# Editing a minibinder against an SCP2 domain

A methionine juts from a helix of the target, an SCP2 domain-containing protein from Bacillales. Around it lie a second methionine, a phenylalanine and a short strand with an accessible backbone edge. An 81-residue helical minibinder is modelled against this patch. Nothing here is measured in a lab: the structures and outcomes are all computed.

Target sequence: MGNPLNALSLDEIWAKIGQELEAKPEPIQDEHIRYEFIIDEKGEVTRWQLLLDKGRAEIFPGIAGEPACTLELSGKHFRKLLTGDLNSMAAFMTGKLKVFGNVGFALKLENLLKEYQFTG

Starting binder sequence: MSEVREAFREIIRRFAERYGEEGEDQAKAGAAMIFAAKSGNPYSEEIDRIRDRFADFYESLSPEEQEDVIRAFEELARALQ

Folding the sequences together gives this model.
Amino acid sequence: MGNPLNALSLDEIWAKIGQELEAKPEPIQDEHIRYEFIIDEKGEVTRWQLLLDKGRAEIFPGIAGEPACTLELSGKHFRKLLTGDLNSMAAFMTGKLKVFGNVGFALKLENLLKEYQFTG
Amino acid sequence: MSEVREAFREIIRRFAERYGEEGEDQAKAGAAMIFAAKSGNPYSEEIDRIRDRFADFYESLSPEEQEDVIRAFEELARALQ
Repeated sequence: MGNPLNALSLDEIWAKIGQELEAKPEPIQDEHIRYEFIIDEKGEVTRWQLLLDKGRAEIFPGIAGEPACTLELSGKHFRKLLTGDLNSMAAFMTGKLKVFGNVGFALKLENLLKEYQFTG
Repeated sequence: MSEVREAFREIIRRFAERYGEEGEDQAKAGAAMIFAAKSGNPYSEEIDRIRDRFADFYESLSPEEQEDVIRAFEELARALQ
């Protein structure tokens, strides 16, 4: 079995992210940050925002506010990030992940995502 | 600020000790990439050249060495928070 998220569209993946964050708010209880994602899915580029605010998460297709950190990556690498198979620093330093802002926020996000299972 | 400078100096020292002059250069390159991302201009032609050279260095390392290198830069990035 390859990455379990390969069978899902980006819309379906973001729905799962929303469901998991809603079901398990404890890891984001102390968060107050907006992330932006620019995802290149086989040549089609889409933009998403994730607002984490004291145990609540909101997901926006498109631009909804000023992000503290923007992550630009392929749909393949986005799926790997969510399943814990992408090291953010290694991806950043080799060009697989573009970061606009504090790279430390990308590391924090990576660790936060490990608290969740965005599969099946 | 002194935490960031100490982390930067330590990375340079560790890389120079382990990889010599090449290591010192790549420690500075990795730090430059992290600082450039924070400053809002992470993808200038100069930074892209630095990234390409760093990628070549990184790919020449064993998996264990790669993990050590990445962990060192993770420490620096966290100090910037």

At the start, the binder's M33, F54 and F73 surround that methionine, the target's M93, while the binder's Y43 lies along the target strand from K98 to F100. Each design adds edits to the parent, meaning the best design so far. Helix numbers refer to the binder.

1. What are I70->V and F73->Y likely to do to binding? They likely diminish it greatly. Both positions are on helix 4. V70 still touches the target's M89 and A90, and Y73 still touches its M89 and M93, so the contacts do not explain the drop. A shorter side chain may fill the space less well, or the new hydroxyl may sit poorly among methionines.

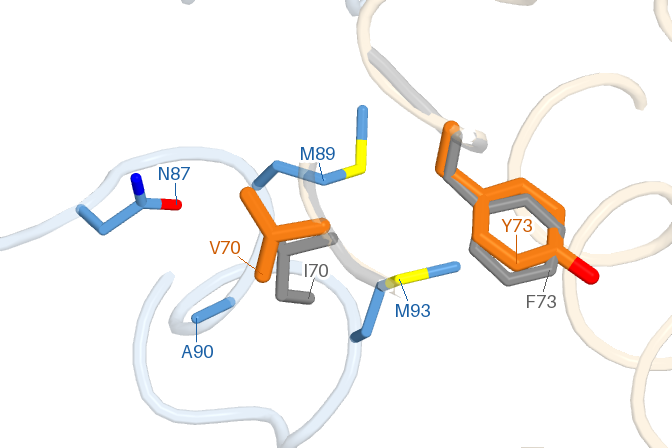
I70->V and F73->Y near the target's M89, A90 and M93, with old side chains in gray, new ones in orange and target residues in blue. Dashes in these pictures mark polar contacts in a single prediction; the text goes by what most predictions agree on, which may be fewer bonds.

2. Do F15->L and P42->Q reduce the binder's affinity for the target? No, predicted affinity stays about the same. Position 15, on helix 1, has no lasting contact with the target either way. In the binder's loop, Q42 keeps the proline's contact with the target's F100 and adds a hydrogen bond to the backbone of its V99. The extra bond brings no evident gain, and the starting design remains the parent.

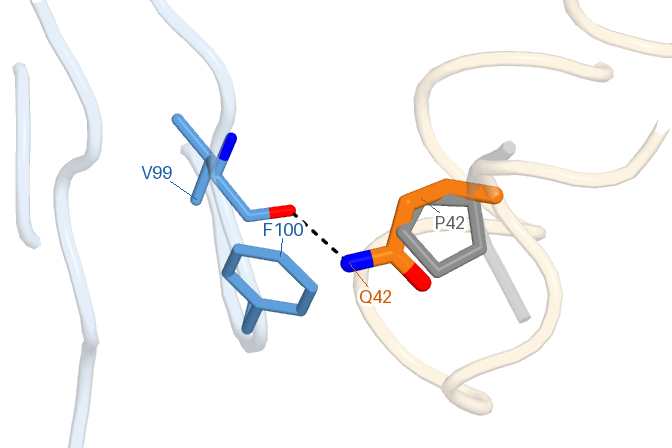
P42->Q beside the target's V99 and F100.

3. Do A37->Q and I50->A make this a better binder? Yes, the prediction is that they do. On helix 2, A37 rests on the target's F92 and shares a backbone hydrogen bond with its G101. The longer Q37 lies against F92 and V103 and hydrogen-bonds to the backbone of both V99 and G101. The binder's Y43 also gains contact with V99, while its I34, K38 and P42 lose their contacts. Position 50, on helix 3, stays clear of the target. Glutamine plausibly suits this spot because its stem can cover nonpolar groups while its amide meets exposed backbone, although the edits are not tested apart. This design becomes the parent.

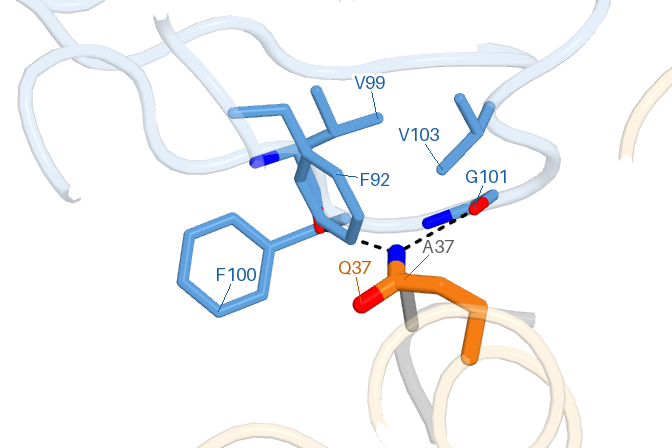
A37->Q among the target's F92, V99, G101 and V103.

4. Are A55->T and E74->V bad news for binding? No, they are predicted to be good news. On helix 3, T55 touches the target's T94, as the alanine does. On helix 4, E74 lies against the target's M89 and L107, with its negative charge close to that of the target's E110. V74 keeps the nonpolar contacts and removes the likely repulsion, which may explain the gain, though T55 could contribute. The binder's Q81 no longer rests on the target's G104. Both edits carry forward into the new parent.

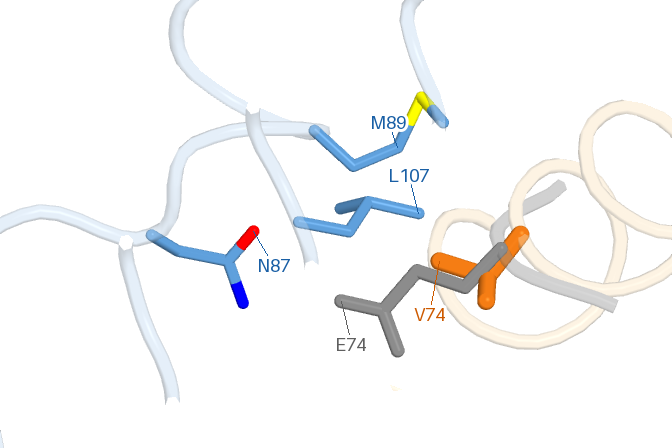
E74->V beside the target's M89 and L107.

5. What should we expect from P42->Q and Y43->G? We expect much weaker binding. In the binder's loop, Y43 lies across the target's K98, V99 and F100 and hydrogen-bonds to the V99 backbone. Glycine does none of this. Q42 picks up a bond to V99, but the binder's Q37 and R51 lose theirs to the backbone of V99 and F92, respectively. Since P42->Q is tolerated in design 2, on an earlier parent, the missing tyrosine is the likelier cause.

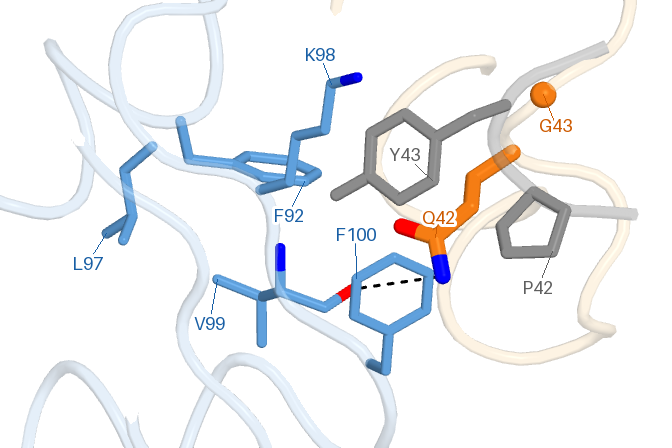
Y43->G and P42->Q near the target's K98, V99 and F100.

6. Do G30->N and Y43->S lower affinity? Yes, it is predicted to fall sharply. On helix 2, N30 settles against the target's M93, which the glycine only grazes. S43, however, loses the tyrosine's hold on the target strand. New contacts from the binder's R51, I70 and Q81 do not compensate. Serine keeps a hydroxyl, but probably lacks the reach and broad face needed here.

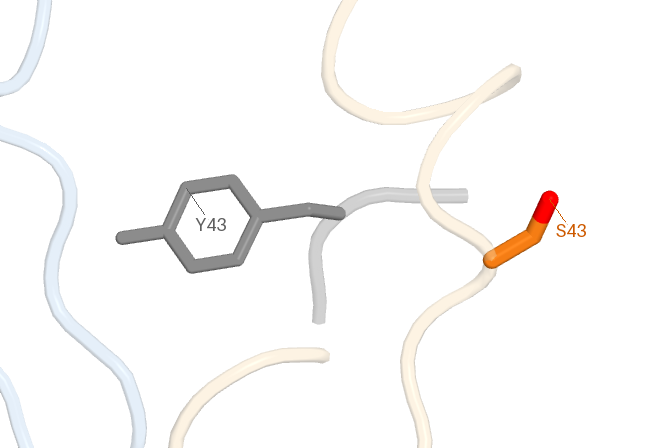
Y43->S, with the old binder laid onto the new pose and no target residue close enough to be drawn.

7. Do Y43->E and I70->M improve the binder? No, they make it far worse in the prediction. E43 only brushes the target's K98 and F100, and the tyrosine's bond to V99 is gone. The binder's Q37 also loses its bond to the target's G101. M70 keeps the target's M89 and A90 and extends to M93. A negative charge near a lysine might look promising, but no salt bridge appears, and the lost ring may outweigh the added packing.

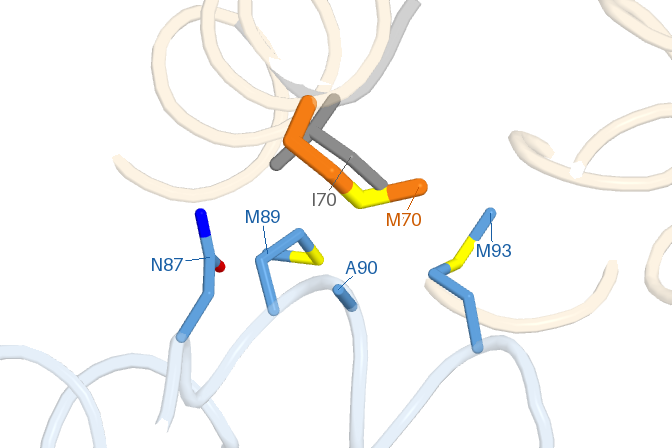
I70->M near the target's M89, A90 and M93.

8. Is binding harmed by Q37->V and R51->M? Yes, it is predicted to suffer badly. In the parent, Q37 bonds to the backbone of the target's V99 and G101. R51, on helix 3, bonds to the backbone of the target's F92 and lies over M93 and T94. Neither new side chain can replace those hydrogen bonds, which may be the trouble. The variant has no reliable placement on the target, so its contacts are unknown.

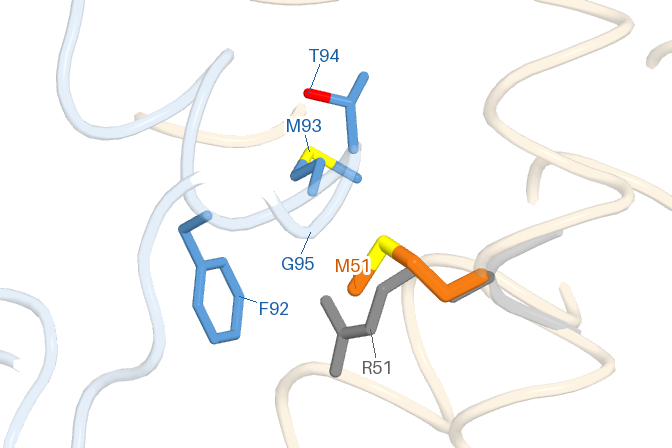
R51->M near the target's F92, M93 and T94, with the variant laid onto the earlier design's pose.

9. What are Q37->L and V74->K likely to do to binding? They likely weaken it a great deal. L37 touches the target's F92, V99 and V103, and the binder's P42 and Y43 now reach F92 too, but the glutamine's hydrogen bonds are lost. K74 keeps the valine's contacts with the target's M89 and L107, with no salt bridge to E110. Unpaired backbone groups or a charge on a nonpolar patch could each be costly.

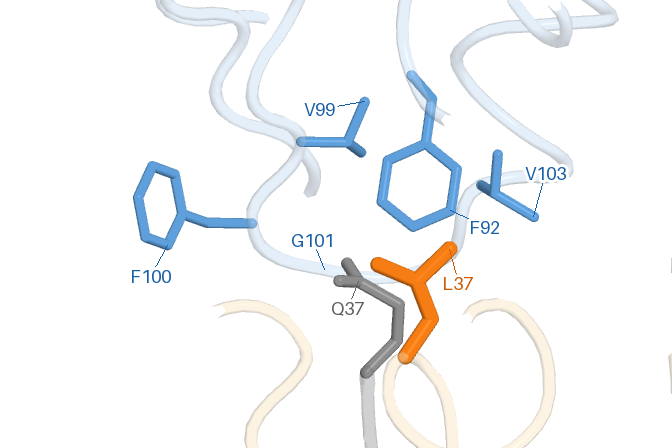
Q37->L among the target's F92, V99, G101 and V103.

10. Do F54->Y and I70->F reduce affinity? Yes, the computed drop is large. On helix 3, Y54 still meets the target's M93. F70 keeps the target's M89 and A90 and adds N87, and the binder's I34 now reaches M93. These contacts give no clear reason for the loss. Crowding by the larger side chains, or a poorly placed hydroxyl, is a possibility.

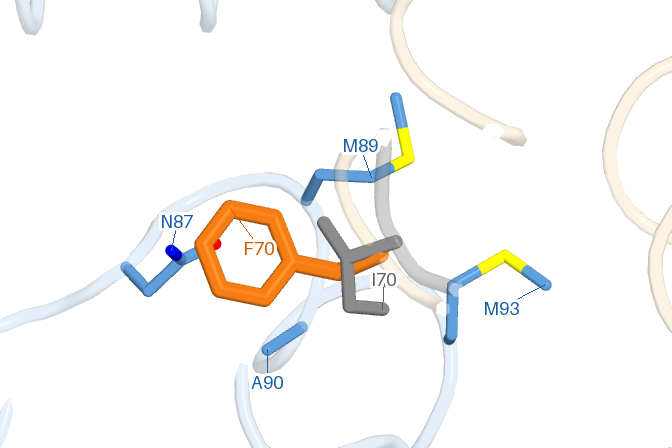
I70->F near the target's N87, M89 and A90.

11. Do I34->V and F54->I make a better binder? No, a much worse one is predicted. In the parent, I34 on helix 2 only skims the target's F92, while F54 presses on its M93. The variant cannot be placed with confidence. Both edits shrink nonpolar side chains, so they may leave a gap at the interface or loosen the binder's own core.

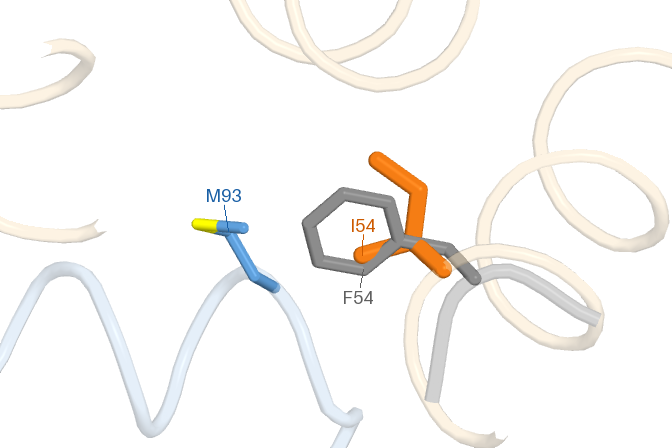
F54->I beside the target's M93.

12. Are G30->E and Y43->F bad news for binding? Yes, very bad news, by the prediction. F43 keeps the ring that covers the target's K98 to F100, but has no hydroxyl to offer the V99 backbone. E30 introduces bulk and charge where the glycine just reaches the target's M93. No dependable pose emerges, and either edit could be responsible, so the hydroxyl's own value remains uncertain.

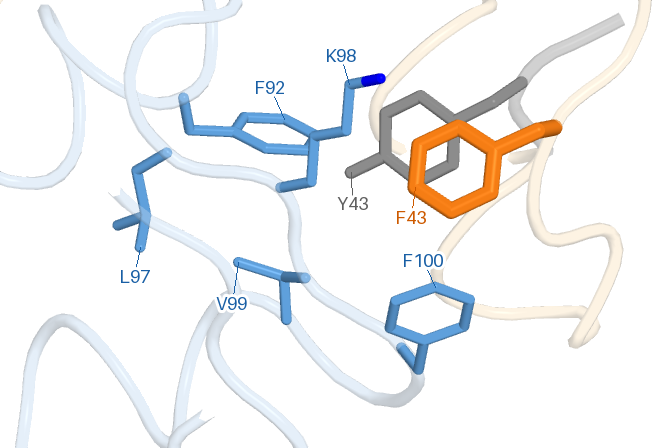
Y43->F near the target's K98, V99 and F100.

13. What effect are F54->V and Q81->I likely to have? They likely cut binding steeply. V54 still touches the target's M93, with a smaller side chain. At the binder's tail, Q81 contacts and hydrogen-bonds to the target's N102, whereas I81 rests on G104 instead. The binder's T55 gains a bond to the M93 backbone, but its Q37 loses those to V99 and G101. This suggests a shift across the interface, with costs away from the edited positions.

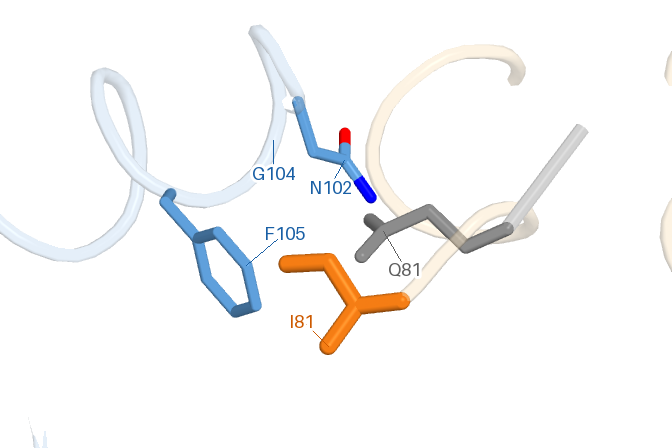
Q81->I near the target's N102 and G104.

14. Do Q37->K and I70->D lower affinity? Yes, it is expected to fall a long way. Lysine can donate hydrogen bonds but, unlike the glutamine amide, cannot accept them, and it brings a charge toward the target's F92 and V103. Aspartate puts another charge where I70 covers the target's M89 and A90. The model finds no trustworthy pose, perhaps because burying either charge is expensive.

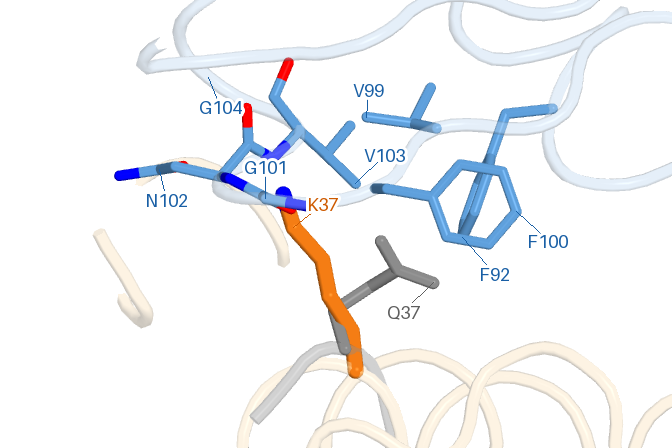
Q37->K near the target's F92, V99, G101 and V103, with the variant laid onto the earlier design's pose.

15. Do R51->V and Q81->R improve the binder? No, it is predicted to be far poorer. Valine lacks the arginine's length and cannot replace its bond to the target's F92 backbone. R81 substitutes a longer, charged side chain for the amide beside the target's N102. The variant's position on the target is too uncertain to show which edit matters more.

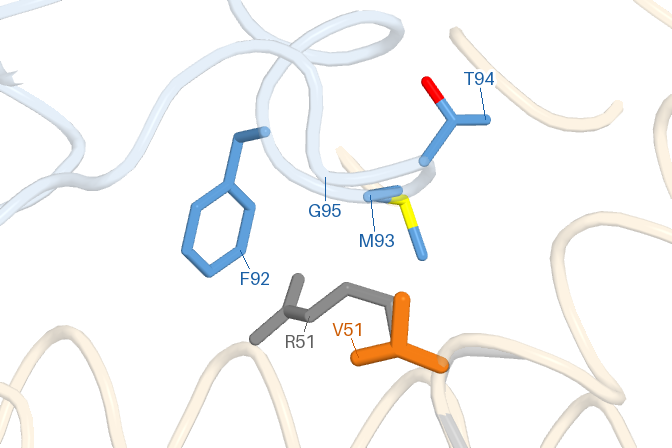
R51->V near the target's F92, M93 and T94, with the variant laid onto the earlier design's pose.

16. Is binding harmed by Y43->R and R51->Q? Yes, it is predicted to weaken. R43 forms a salt bridge with the target's E72 and still touches F100, but gives up K98 and V99. Q51 keeps the bond to the target's F92 backbone and adds one to K98, while moving from M93 and T94 to G95. The binder's I34 and F54 gain contacts, but its Q37 loses the G101 bond and its Y58 leaves T94. The new and retained polar links may explain why this loss is milder than with the other Y43 replacements.

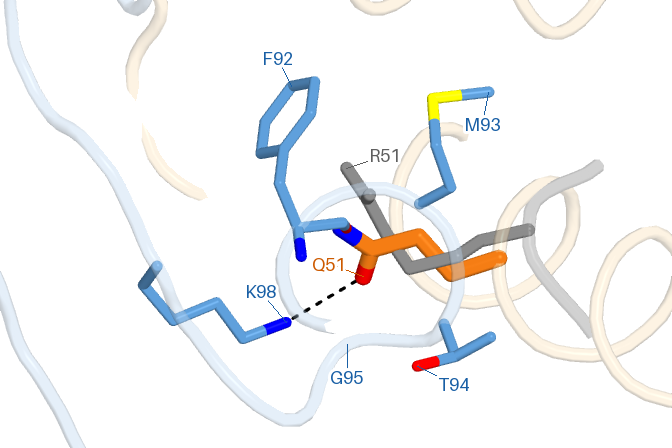
R51->Q near the target's F92, G95 and K98.

17. What are R51->K and F73->V likely to do to binding? They likely diminish it severely. Lysine keeps the positive charge but lacks arginine's flat, branched tip, which may matter for meeting the target's F92 backbone. V73 removes a ring that lies against the target's M93. The variant has no credible placement, so neither explanation can be checked.

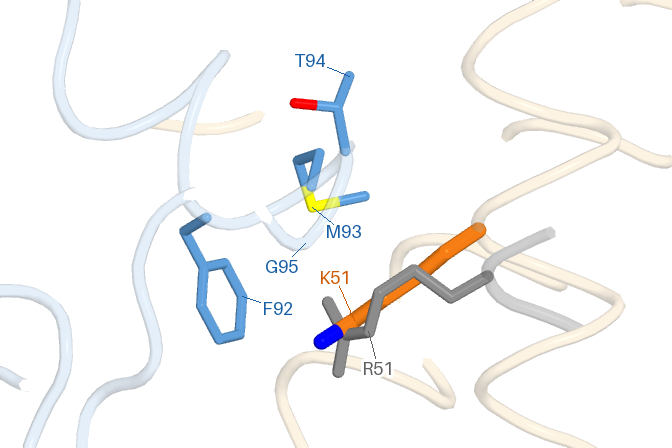
R51->K near the target's F92, M93 and T94.

The best design overall is design 4, which carries A37->Q, I50->A, A55->T and E74->V. It has a confidently modelled interface and is predicted to bind better than the start.

Final binder sequence: MSEVREAFREIIRRFAERYGEEGEDQAKAGAAMIFAQKSGNPYSEEIDRARDRFTDFYESLSPEEQEDVIRAFVELARALQ

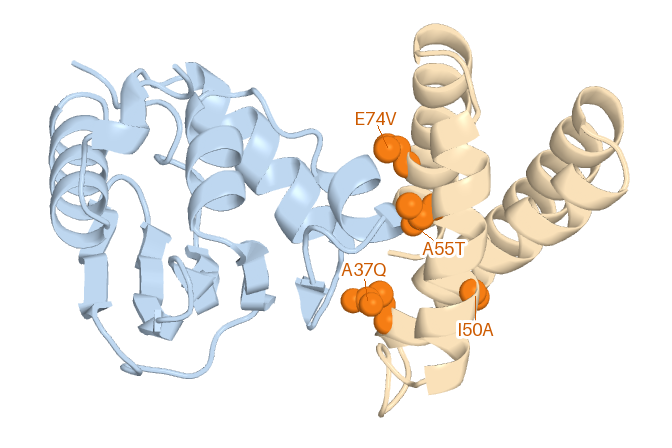
The whole final complex, with the target in pale blue, the binder in pale orange and side chains that differ from the start as orange spheres.

The predictions favor a close nonpolar fit around the target's M89, F92 and M93. The binder's M33, F54 and F73 enclose M93, its I70 covers M89 and A90, and an uncharged V74 meets M89 and L107 near the acidic E110. Its T55 and Y58 cover the target's T94.

Around that patch, they favor side chains that both pack and hydrogen-bond: glutamine at binder position 37 for the target's V99 and G101 backbone, tyrosine at 43 along the strand, arginine at 51 for the F92 backbone and, less certainly, glutamine at 81 for N102.

They disfavor replacing the binder's Y43 or R51, giving up the amide at 37, resizing 54, 70 or 73, and putting charge on the nonpolar patch. Because every design pairs its edits, these preferences are inferences, and an added contact alone is no assurance of better predicted binding.